The surface this nanobody covers is a patch of helices and adjoining loops, where polar and charged side chains sit among a few hydrophobic ones. It belongs to the target, an Activator of Hsp90 ATPase homologue 1/2-like C-terminal domain-containing protein, of which the sequence here may be a single domain. All structures and binding effects described below are computed predictions, and none has been measured.

Target sequence: MKGVRMASGKDLQVSTFGYISRCPVQVYEAIADPRQLERYFATGGVSGRLETGSTVYWDFVDFPGAFPVQVVSATQAEHIELRWGQANELRSVNFEFEPFRNFTRTKLTITEGSWPLTPAGAQEALGSQMGWTGMLSALKAWLEYGVNLRDGFYKQ

Starting nanobody (VHH, 123 residues): QVQLQESGGGLVQAGGSLRLTCALSERLDGPVLMGWFRQPPGKEREFVASLYDPGGDTHYTDSVKGRFTISRDNAENTLYLQMNSLKTEDTAVYYCAALDVNGSVGPDGDFYWGQGTQVTVSS

This is the structural model for those sequences.
Amino acid sequence: MKGVRMASGKDLQVSTFGYISRCPVQVYEAIADPRQLERYFATGGVSGRLETGSTVYWDFVDFPGAFPVQVVSATQAEHIELRWGQANELRSVNFEFEPFRNFTRTKLTITEGSWPLTPAGAQEALGSQMGWTGMLSALKAWLEYGVNLRDGFYKQ
Amino acid sequence: QVQLQESGGGLVQAGGSLRLTCALSERLDGPVLMGWFRQPPGKEREFVASLYDPGGDTHYTDSVKGRFTISRDNAENTLYLQMNSLKTEDTAVYYCAALDVNGSVGPDGDFYWGQGTQVTVSS
């Protein structure tokens, strides 16, 4: 079963991946650099660079309202761990960068969890799966073609 | 356009050391990834080491960890690769590479490459 996976125990976790024809540093910087991330994903604005121990804010023109994002760890070209969500129910998001073809390409895996194993939790997990896959697609389009694929994707 | 010129290659016996130098023709504005790649005889070009500016983060391929050190001199606009404890499998043409991270978005984004310098490690 690809895409949505049961976490250990009774919680839901989602996972998605994509291949990008750019080196892991380039892919990492497209996420960590606010001037890039706001061009293809958080198009309402990104308050700062992803640095270990910082809190940044992501805003989306298609879903207004700045979201606080806690940066648990950010190790260039290797991984990023974030936490976000409701103040008392933060979820972890992990970005794993795997080098491919001698550091010239990247497999990026994004995993988020967890949600309770309930109809409401499942709906949220499925929405998250869709959102991160959309982010991967927009990231690939941004790096390889220089375009904002997200523009008009969720709202006309 | 930035141009890269490698030097410092040559013939060395196994266990020896070499220091490769890469002169960049101009300083790249904004974030830069600098690195060394190598092409062993009959094989594809492979990653060796990288250094990210700003911050100085480095990455190394596993086969060179602990033996090779990438560094730079901002005042001289120069990238180095110190290669110690050389092995015959380190024989390759070594290429310096630089990536202007801000300018690498889109279909034309890629590393700037040097012409290469030969390193030959004899047993």
């Amino acid at each position: 079963m690809k895409g949505v996976r049961m976490a250990s125990g009774k919680d839901l976790q989602v996972s998605t991946f994509g291949y990008i024809s750019r080196c892991p540093v380039q892919v990492y910087e497209a996420i960590a650099d606010p001037r890039q991330l706001e061009r293809y994903f958080a198009t309402g604005g990104v308050s700062g660079r992803l640095e270990t121990g910082s809190t940044v804010y992501w805003d989306f023109v298609d879903f207004p309202g700045a979201f606080p994002v806690q940066v648990v760890s950010a190790t260039q070209a290797e991984h990023i761990e974030l936490r976000w969500g409701q103040a008392n129910e933060l979820r972890s998001v992990n970005f794993e960068f795997e080098p491919f073809r001698n550091f010239t390409r990247t497999k990026l895996t994004i995993t988020e969890g967890s949600w309770p194993l309930t109809p409401a939790g499942a709906q949220e997990a499925l929405g998250s799966q869709m959102g991160w896959t959309g982010m991967l697609s927009a990231l690939k389009a941004w790096l390889e073609y220089g375009v904002n694929l997200r523009d008009g994707f969720y709202k006309q | 356009q930035v141009q890269l010129q490698e030097s410092g290659g040559g013939l060395v016996q196994a266990g020896g050391s070499l220091r490769l130098t890469c002169a960049l023709s101009e300083r790249l504005d904004g974030p830069v990834l600098m690195g060394w790649f190598r092409q062993p005889p009959g094989k594809e070009r492979e990653f060796v080491a990288s250094l990210y500016d700003p911050g100085g983060d480095t990455h190394y391929t596993d086969s060179v960890k602990g033996r090779f050190t990438i560094s730079r001199d901002n005042a001289e606009n120069t990238l180095y690769l110190q290669m110690n404890s050389l092995k015959t499998e380190d024989t390759a043409v070594y290429y310096c590479a630089a990536l202007d991270v801000n300018g690498s978005v889109g279909p034309d984004g890629d590393f700037y490459w040097g012409q290469g310098t030969q390193v030959t490690v004899s047993s």

Residues are numbered sequentially along each chain, without an antibody numbering scheme. In the starting model, the binder's Leu33 in CDR1 and Tyr52 and His59 in CDR2 cover the target's Val25 and Gln76. CDR3 runs past the target's Arg22, Cys23, Gln26 and Glu29 to the helical stretch from Trp142 to Tyr145. The binder's framework residues Arg45, Glu46 and Phe47 meet a target loop at Asn102 and Phi103's position, Phe103. Each step mutates one binder residue in the template, meaning the best design so far, and is compared with that template.

If Gly106→Ala is made, binding to the target is predicted to be much poorer. Gly106 lies in CDR3, where its backbone hydrogen-bonds to the target's Arg22 and to the backbone of Leu143. With alanine, the model finds no reliable placement for the binder. Glycine allows close approaches and backbone angles that other residues disfavor, so even a methyl group may be enough to disturb this fit.

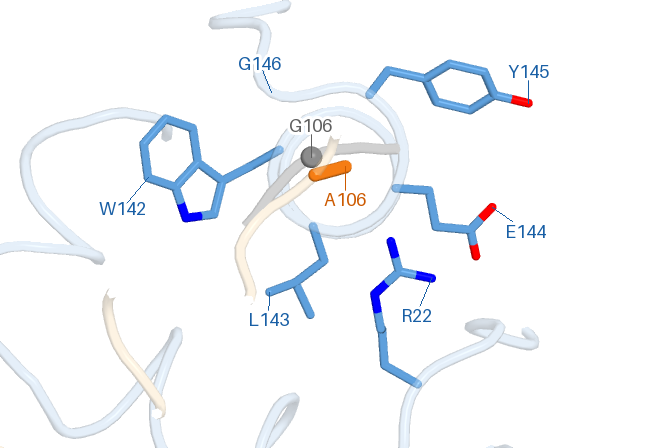
Gly106→Ala near the target's Arg22 and Trp142 to Gly146, with the old residue in gray, the new side chain in orange and target residues in blue. Only one of the repeated predictions is pictured each time, with dashes for its possible hydrogen bonds; only those that persist from model to model count as bonds in the text.

With Gly106→Arg, the binder is predicted to be far looser than the template. The backbone bonds to the target's Arg22 and Leu143 again give way to an uncertain binding mode. Arginine brings a positive charge close to Arg22, but since neutral alanine fares badly too, the loss of glycine is the simpler explanation.

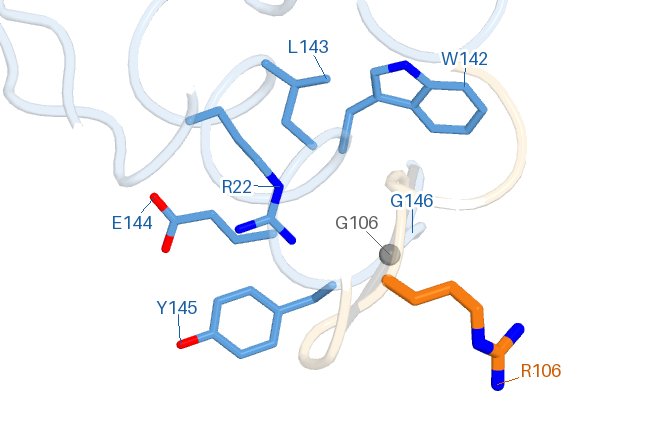
Gly106→Arg beside the target's Arg22, Leu143, Glu144 and Tyr145.

It would seem that His59→Tyr leaves predicted affinity about where it was. In CDR2, histidine rests against the target's Gln76. Tyrosine reaches Val25 and Ala77 and forms a hydrogen bond to the Gln76 backbone. The site evidently has room for a larger ring, but the new contacts bring no clear gain, and the template keeps His59.

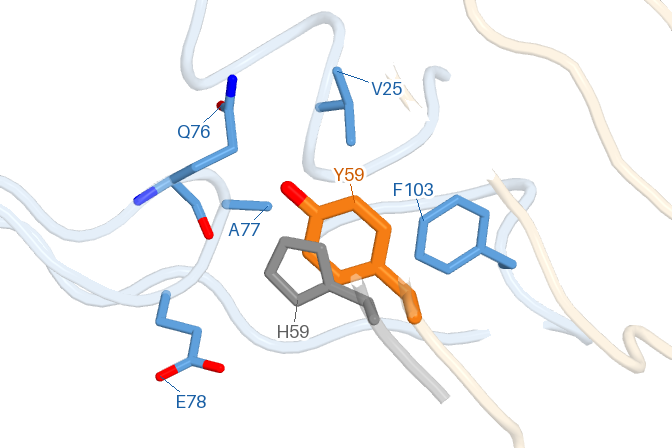
His59→Tyr with the target's Val25, Gln76, Ala77, Glu78 and Phe103.

Making Gly106→Leu is expected to weaken binding greatly. Where glycine brings the binder's backbone up to the target's Arg22 and Leu143, the leucine variant has no dependable modelled position. A hydrophobic side chain might look like a natural partner for Leu143, but it probably cannot fit while the backbones stay close enough to bond.

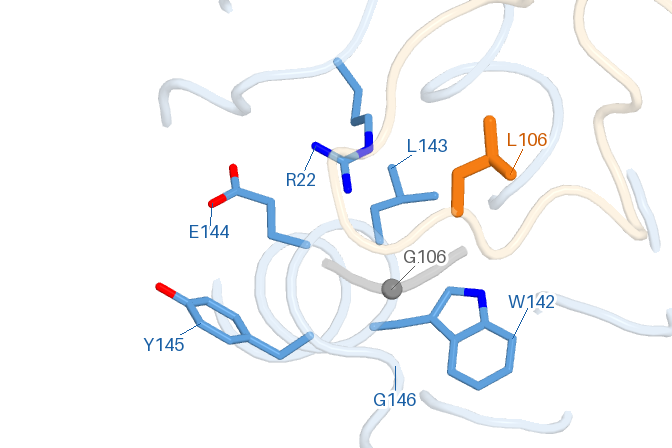
Gly106→Leu, overlaid on the earlier design's pose, near the target's Arg22 and Trp142 to Gly146.

Tyr52→His gives a binder computed to be much looser than the template. Tyr52, in CDR2, lies against the target's Val25 and Gln76 and hydrogen-bonds to Glu29. No trustworthy arrangement of the complex emerges with histidine. Its ring is aromatic and can form hydrogen bonds, but it is smaller and more polar, and so is probably a poorer cover for Val25.

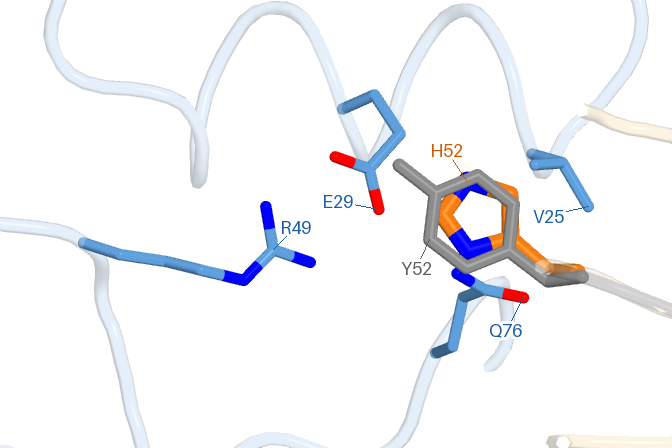
Tyr52→His, overlaid on the earlier design's pose, with the target's Val25, Glu29, Arg49 and Gln76.

Tyr52→Thr appears to leave predicted affinity lower. Threonine keeps a hydroxyl group, but on a side chain likely too short to span the target's Val25, Glu29 and Gln76 as tyrosine does, and the binder's placement is again uncertain. Together with histidine, this suggests a need for a broad, largely nonpolar ring. The contacts do not explain why threonine loses less than histidine.

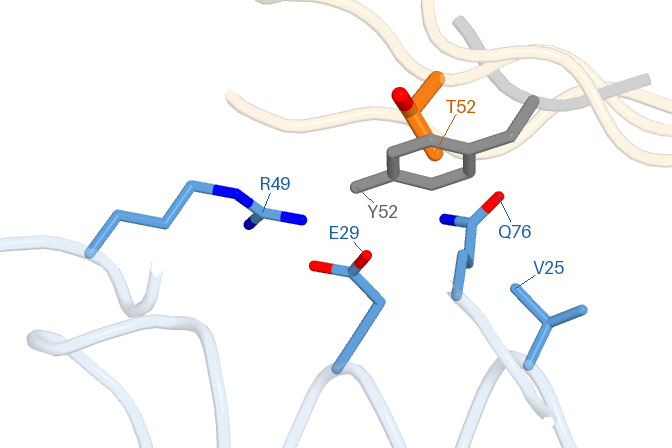
Tyr52→Thr with the target's Val25, Glu29, Arg49 and Gln76.

If Leu33→Arg is made, the model expects much poorer binding. Leucine in CDR1 makes a hydrophobic contact with the target's Val25, whereas the arginine variant cannot be positioned with any assurance. The target's Glu29 is nearby and might seem to offer a salt bridge. More likely, a long charged side chain is costly to bury against valine, and Leu33 stays.

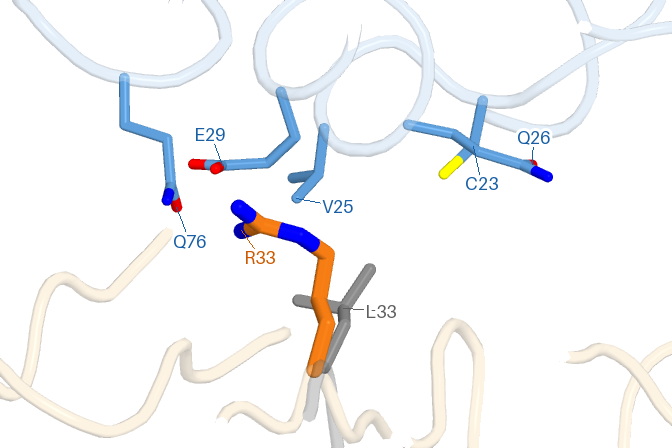
Leu33→Arg, overlaid on the earlier design's pose, among the target's Cys23, Val25, Gln26, Glu29 and Gln76.

With Val101→Pro, the binder is predicted to hold far more loosely than the template. Valine in CDR3 leans on the target's Glu29, and with proline the model settles on no convincing complex. Proline is similar in size, but it restricts the backbone and removes an amide hydrogen. The cost may therefore lie in the shape of the loop more than in the local contact.

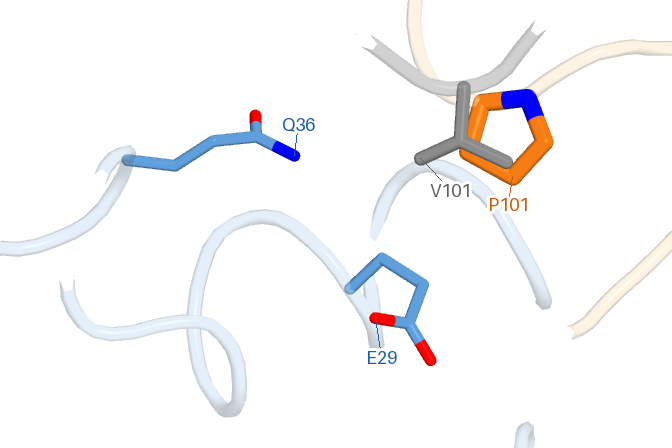
Val101→Pro near the target's Glu29 and Gln36.

Asp57→Gly seems to leave computed affinity essentially unchanged. This CDR2 aspartate only grazes the target's Gln76, and glycine makes no consistent contact with the target. Elsewhere, the binder's Val105 loses its contact with the target's Leu143. The aspartate appears to contribute little, but removing it gains nothing, so the template retains it.

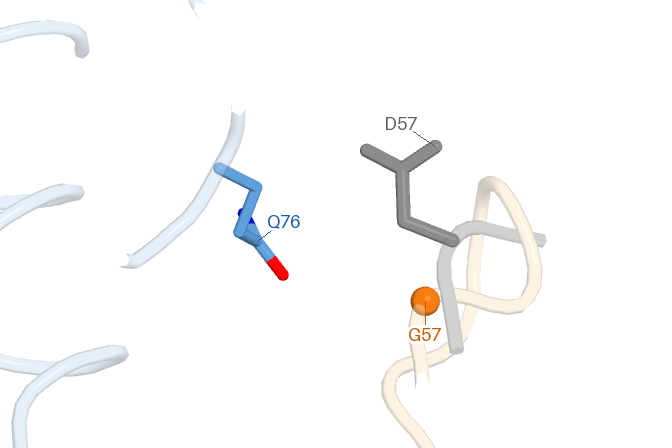
Asp57→Gly next to the target's Gln76.

If the binder's Asn102→Tyr mutation is made, binding is predicted to be better. This CDR3 asparagine, distinct from the target's own Asn102, just brushes the target's Asp33. Tyrosine hydrogen-bonds to Asp33 and lies against Gln36. Its greater reach probably lets it engage a polar area that asparagine hardly uses, with a hydroxyl suited to the carboxylate and a ring to cover the neighboring side chain. Tyr102 enters the template.

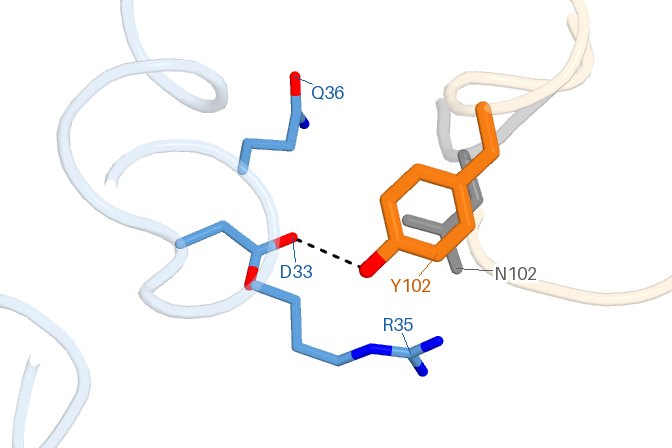
The binder's Asn102→Tyr with the target's Asp33, Arg35 and Gln36.

Tyr52→Phe yields a binder predicted to be much tighter than the template. In the current template, Tyr52 contacts the target's Val25, Glu29 and Gln76 but no longer shows the hydrogen bond to Glu29. Phenylalanine touches the same residues, so the contacts alone do not explain the size of the gain. One possibility is that it keeps the useful ring while shedding a hydroxyl that has no partner in this model. The template now carries Asn102→Tyr + Tyr52→Phe.

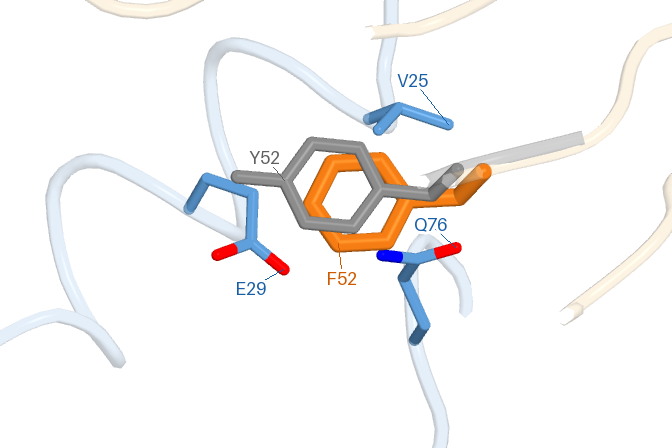
Tyr52→Phe with the target's Val25, Glu29 and Gln76.

It would seem that Val105→Ile leaves predicted affinity higher. Valine in CDR3 sits against the target's Trp142 and Leu143. Isoleucine keeps these contacts and also reaches Gln36, although the binder's Tyr102 loses a contact with the target's Arg35. The extra carbon probably fills this largely hydrophobic site more fully while preserving valine's branching near the backbone. Ile105 joins the template.

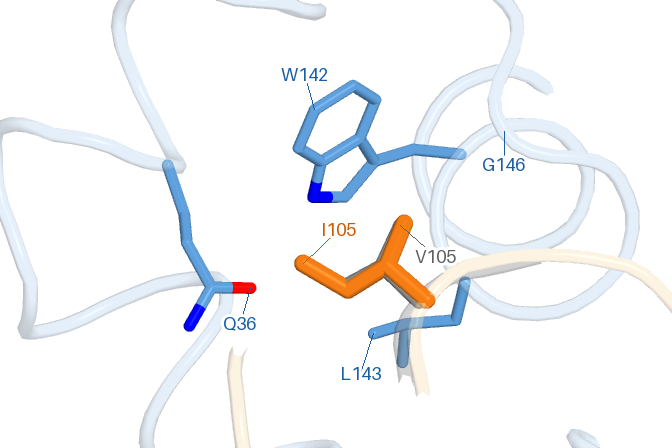
Val105→Ile among the target's Gln36, Trp142, Leu143 and Gly146.

If Gly106→Asp is made, binding is expected to be far poorer. Glycine's backbone bonds to the target's Arg22 and Leu143 disappear, leaving aspartate in only glancing contact with Arg22. The binder's neighboring Ile105 also comes away from Leu143. A charge complementary to Arg22 apparently cannot make up for losing the close backbone fit.

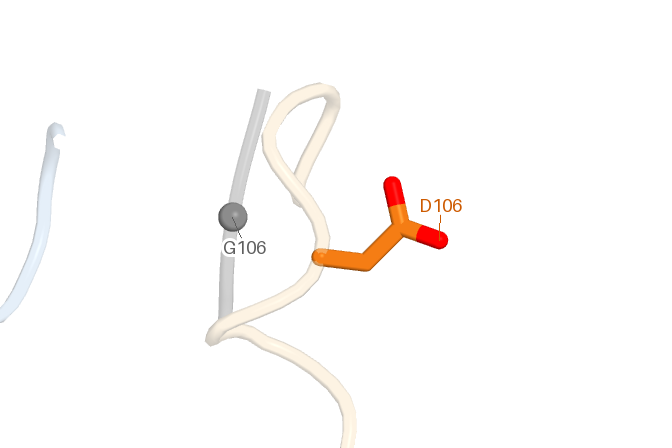
Gly106→Asp, with the old binder overlaid on the new pose and no target residue close enough to be drawn.

With Leu99→Val, the binder is predicted to be on par with the template. Leucine in CDR3 rests on the target's Gln26, which the shorter valine scarcely reaches. Meanwhile the binder's Ser104 gains a backbone hydrogen bond to the target's Arg22. The changes may offset each other, or the Gln26 contact may simply matter little. The template keeps Leu99.

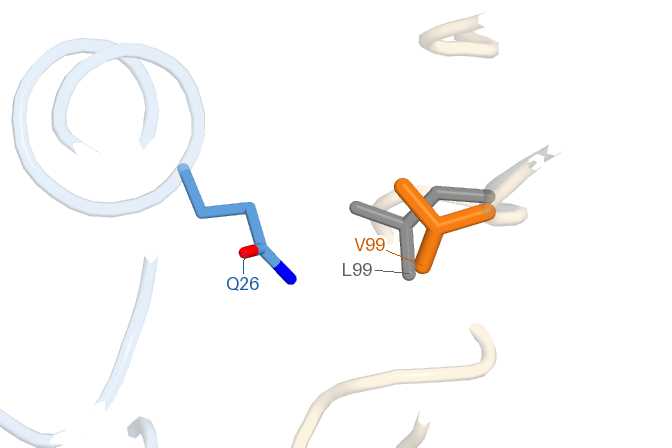
Leu99→Val beside the target's Gln26.

Gly106→Tyr appears to leave computed affinity much lower. The new ring contacts the target's Tyr145, but the backbone bonds to Arg22 and Leu143 are gone. The binder's Ile105 also loses the target's Gln36, and its Pro107 loses Tyr145. The ring seems to gain its contact by displacing the loop, consistent with a position that has no room for a side chain.

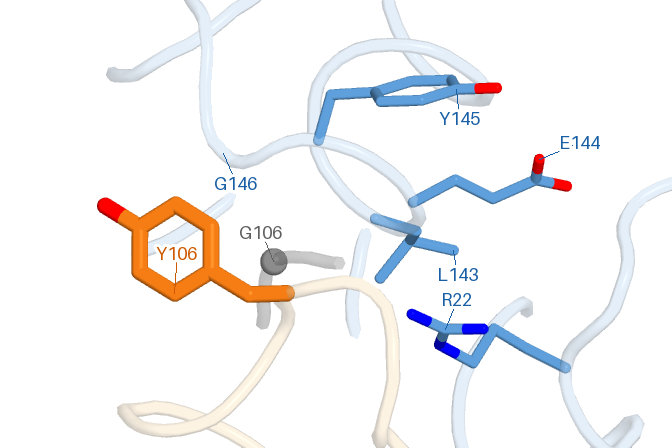
Gly106→Tyr near the target's Arg22 and Leu143 to Gly146.

If Phe52→Tyr is made, binding is predicted to be comparable. Both rings contact the target's Val25, Glu29 and Gln76, and tyrosine now also hydrogen-bonds to Glu29. This reversal does not mirror the large gain from Tyr52→Phe, which came before Ile105 was present. The hydroxyl may pay its way when it finds Glu29, though that remains an inference. Phe52 stays, with an advantage that is uncertain in this background.

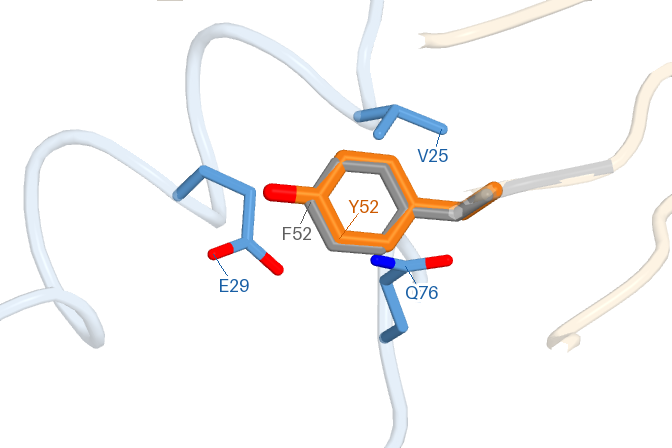
Phe52→Tyr with the target's Val25, Glu29 and Gln76.

The best design overall is Tyr52→Phe + Asn102→Tyr + Val105→Ile. It is predicted to bind far better than the starting nanobody, and its interface is modelled with confidence.

Final sequence: QVQLQESGGGLVQAGGSLRLTCALSERLDGPVLMGWFRQPPGKEREFVASLFDPGGDTHYTDSVKGRFTISRDNAENTLYLQMNSLKTEDTAVYYCAALDVYGSIGPDGDFYWGQGTQVTVSS

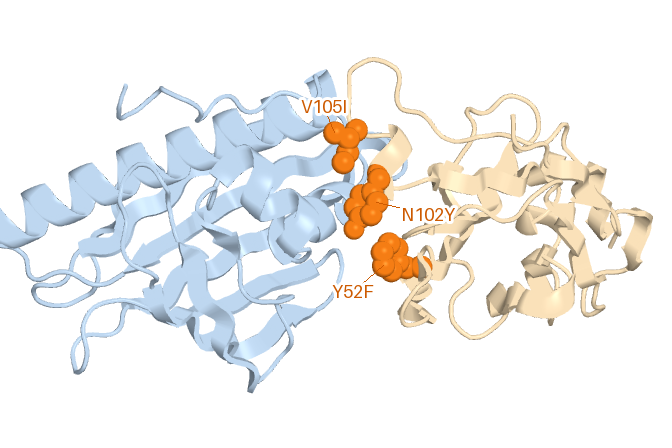
The whole final complex, with the target in pale blue, the binder in pale orange and the side chains that differ from the start as orange spheres.

Against this target, the predictions favor a CDR3 whose backbone can come close to the surface. The binder's Gly106 bonds to the target's Arg22 and Leu143, and every replacement tried, whether small, hydrophobic, aromatic or charged, brings a large predicted loss. Beside it, the models prefer isoleucine to valine at binder position 105, against the target's Gln36, Trp142 and Leu143. They also prefer tyrosine to asparagine at binder position 102, reaching the target's Asp33 and Gln36.

Around the target's Val25, the predictions favor hydrophobic cover from the binder's Leu33 and a six-membered aromatic ring at position 52, where phenylalanine does at least as well as tyrosine. Binder positions 57, 59 and 99 tolerate the single alternatives tried. The binder's Arg45, Phe47, Ser104 and Pro107 also contact the target in the final model, but their importance is untested. The changes the predictions argue against are any side chain at 106, proline at 101, arginine at 33, and histidine or threonine at 52.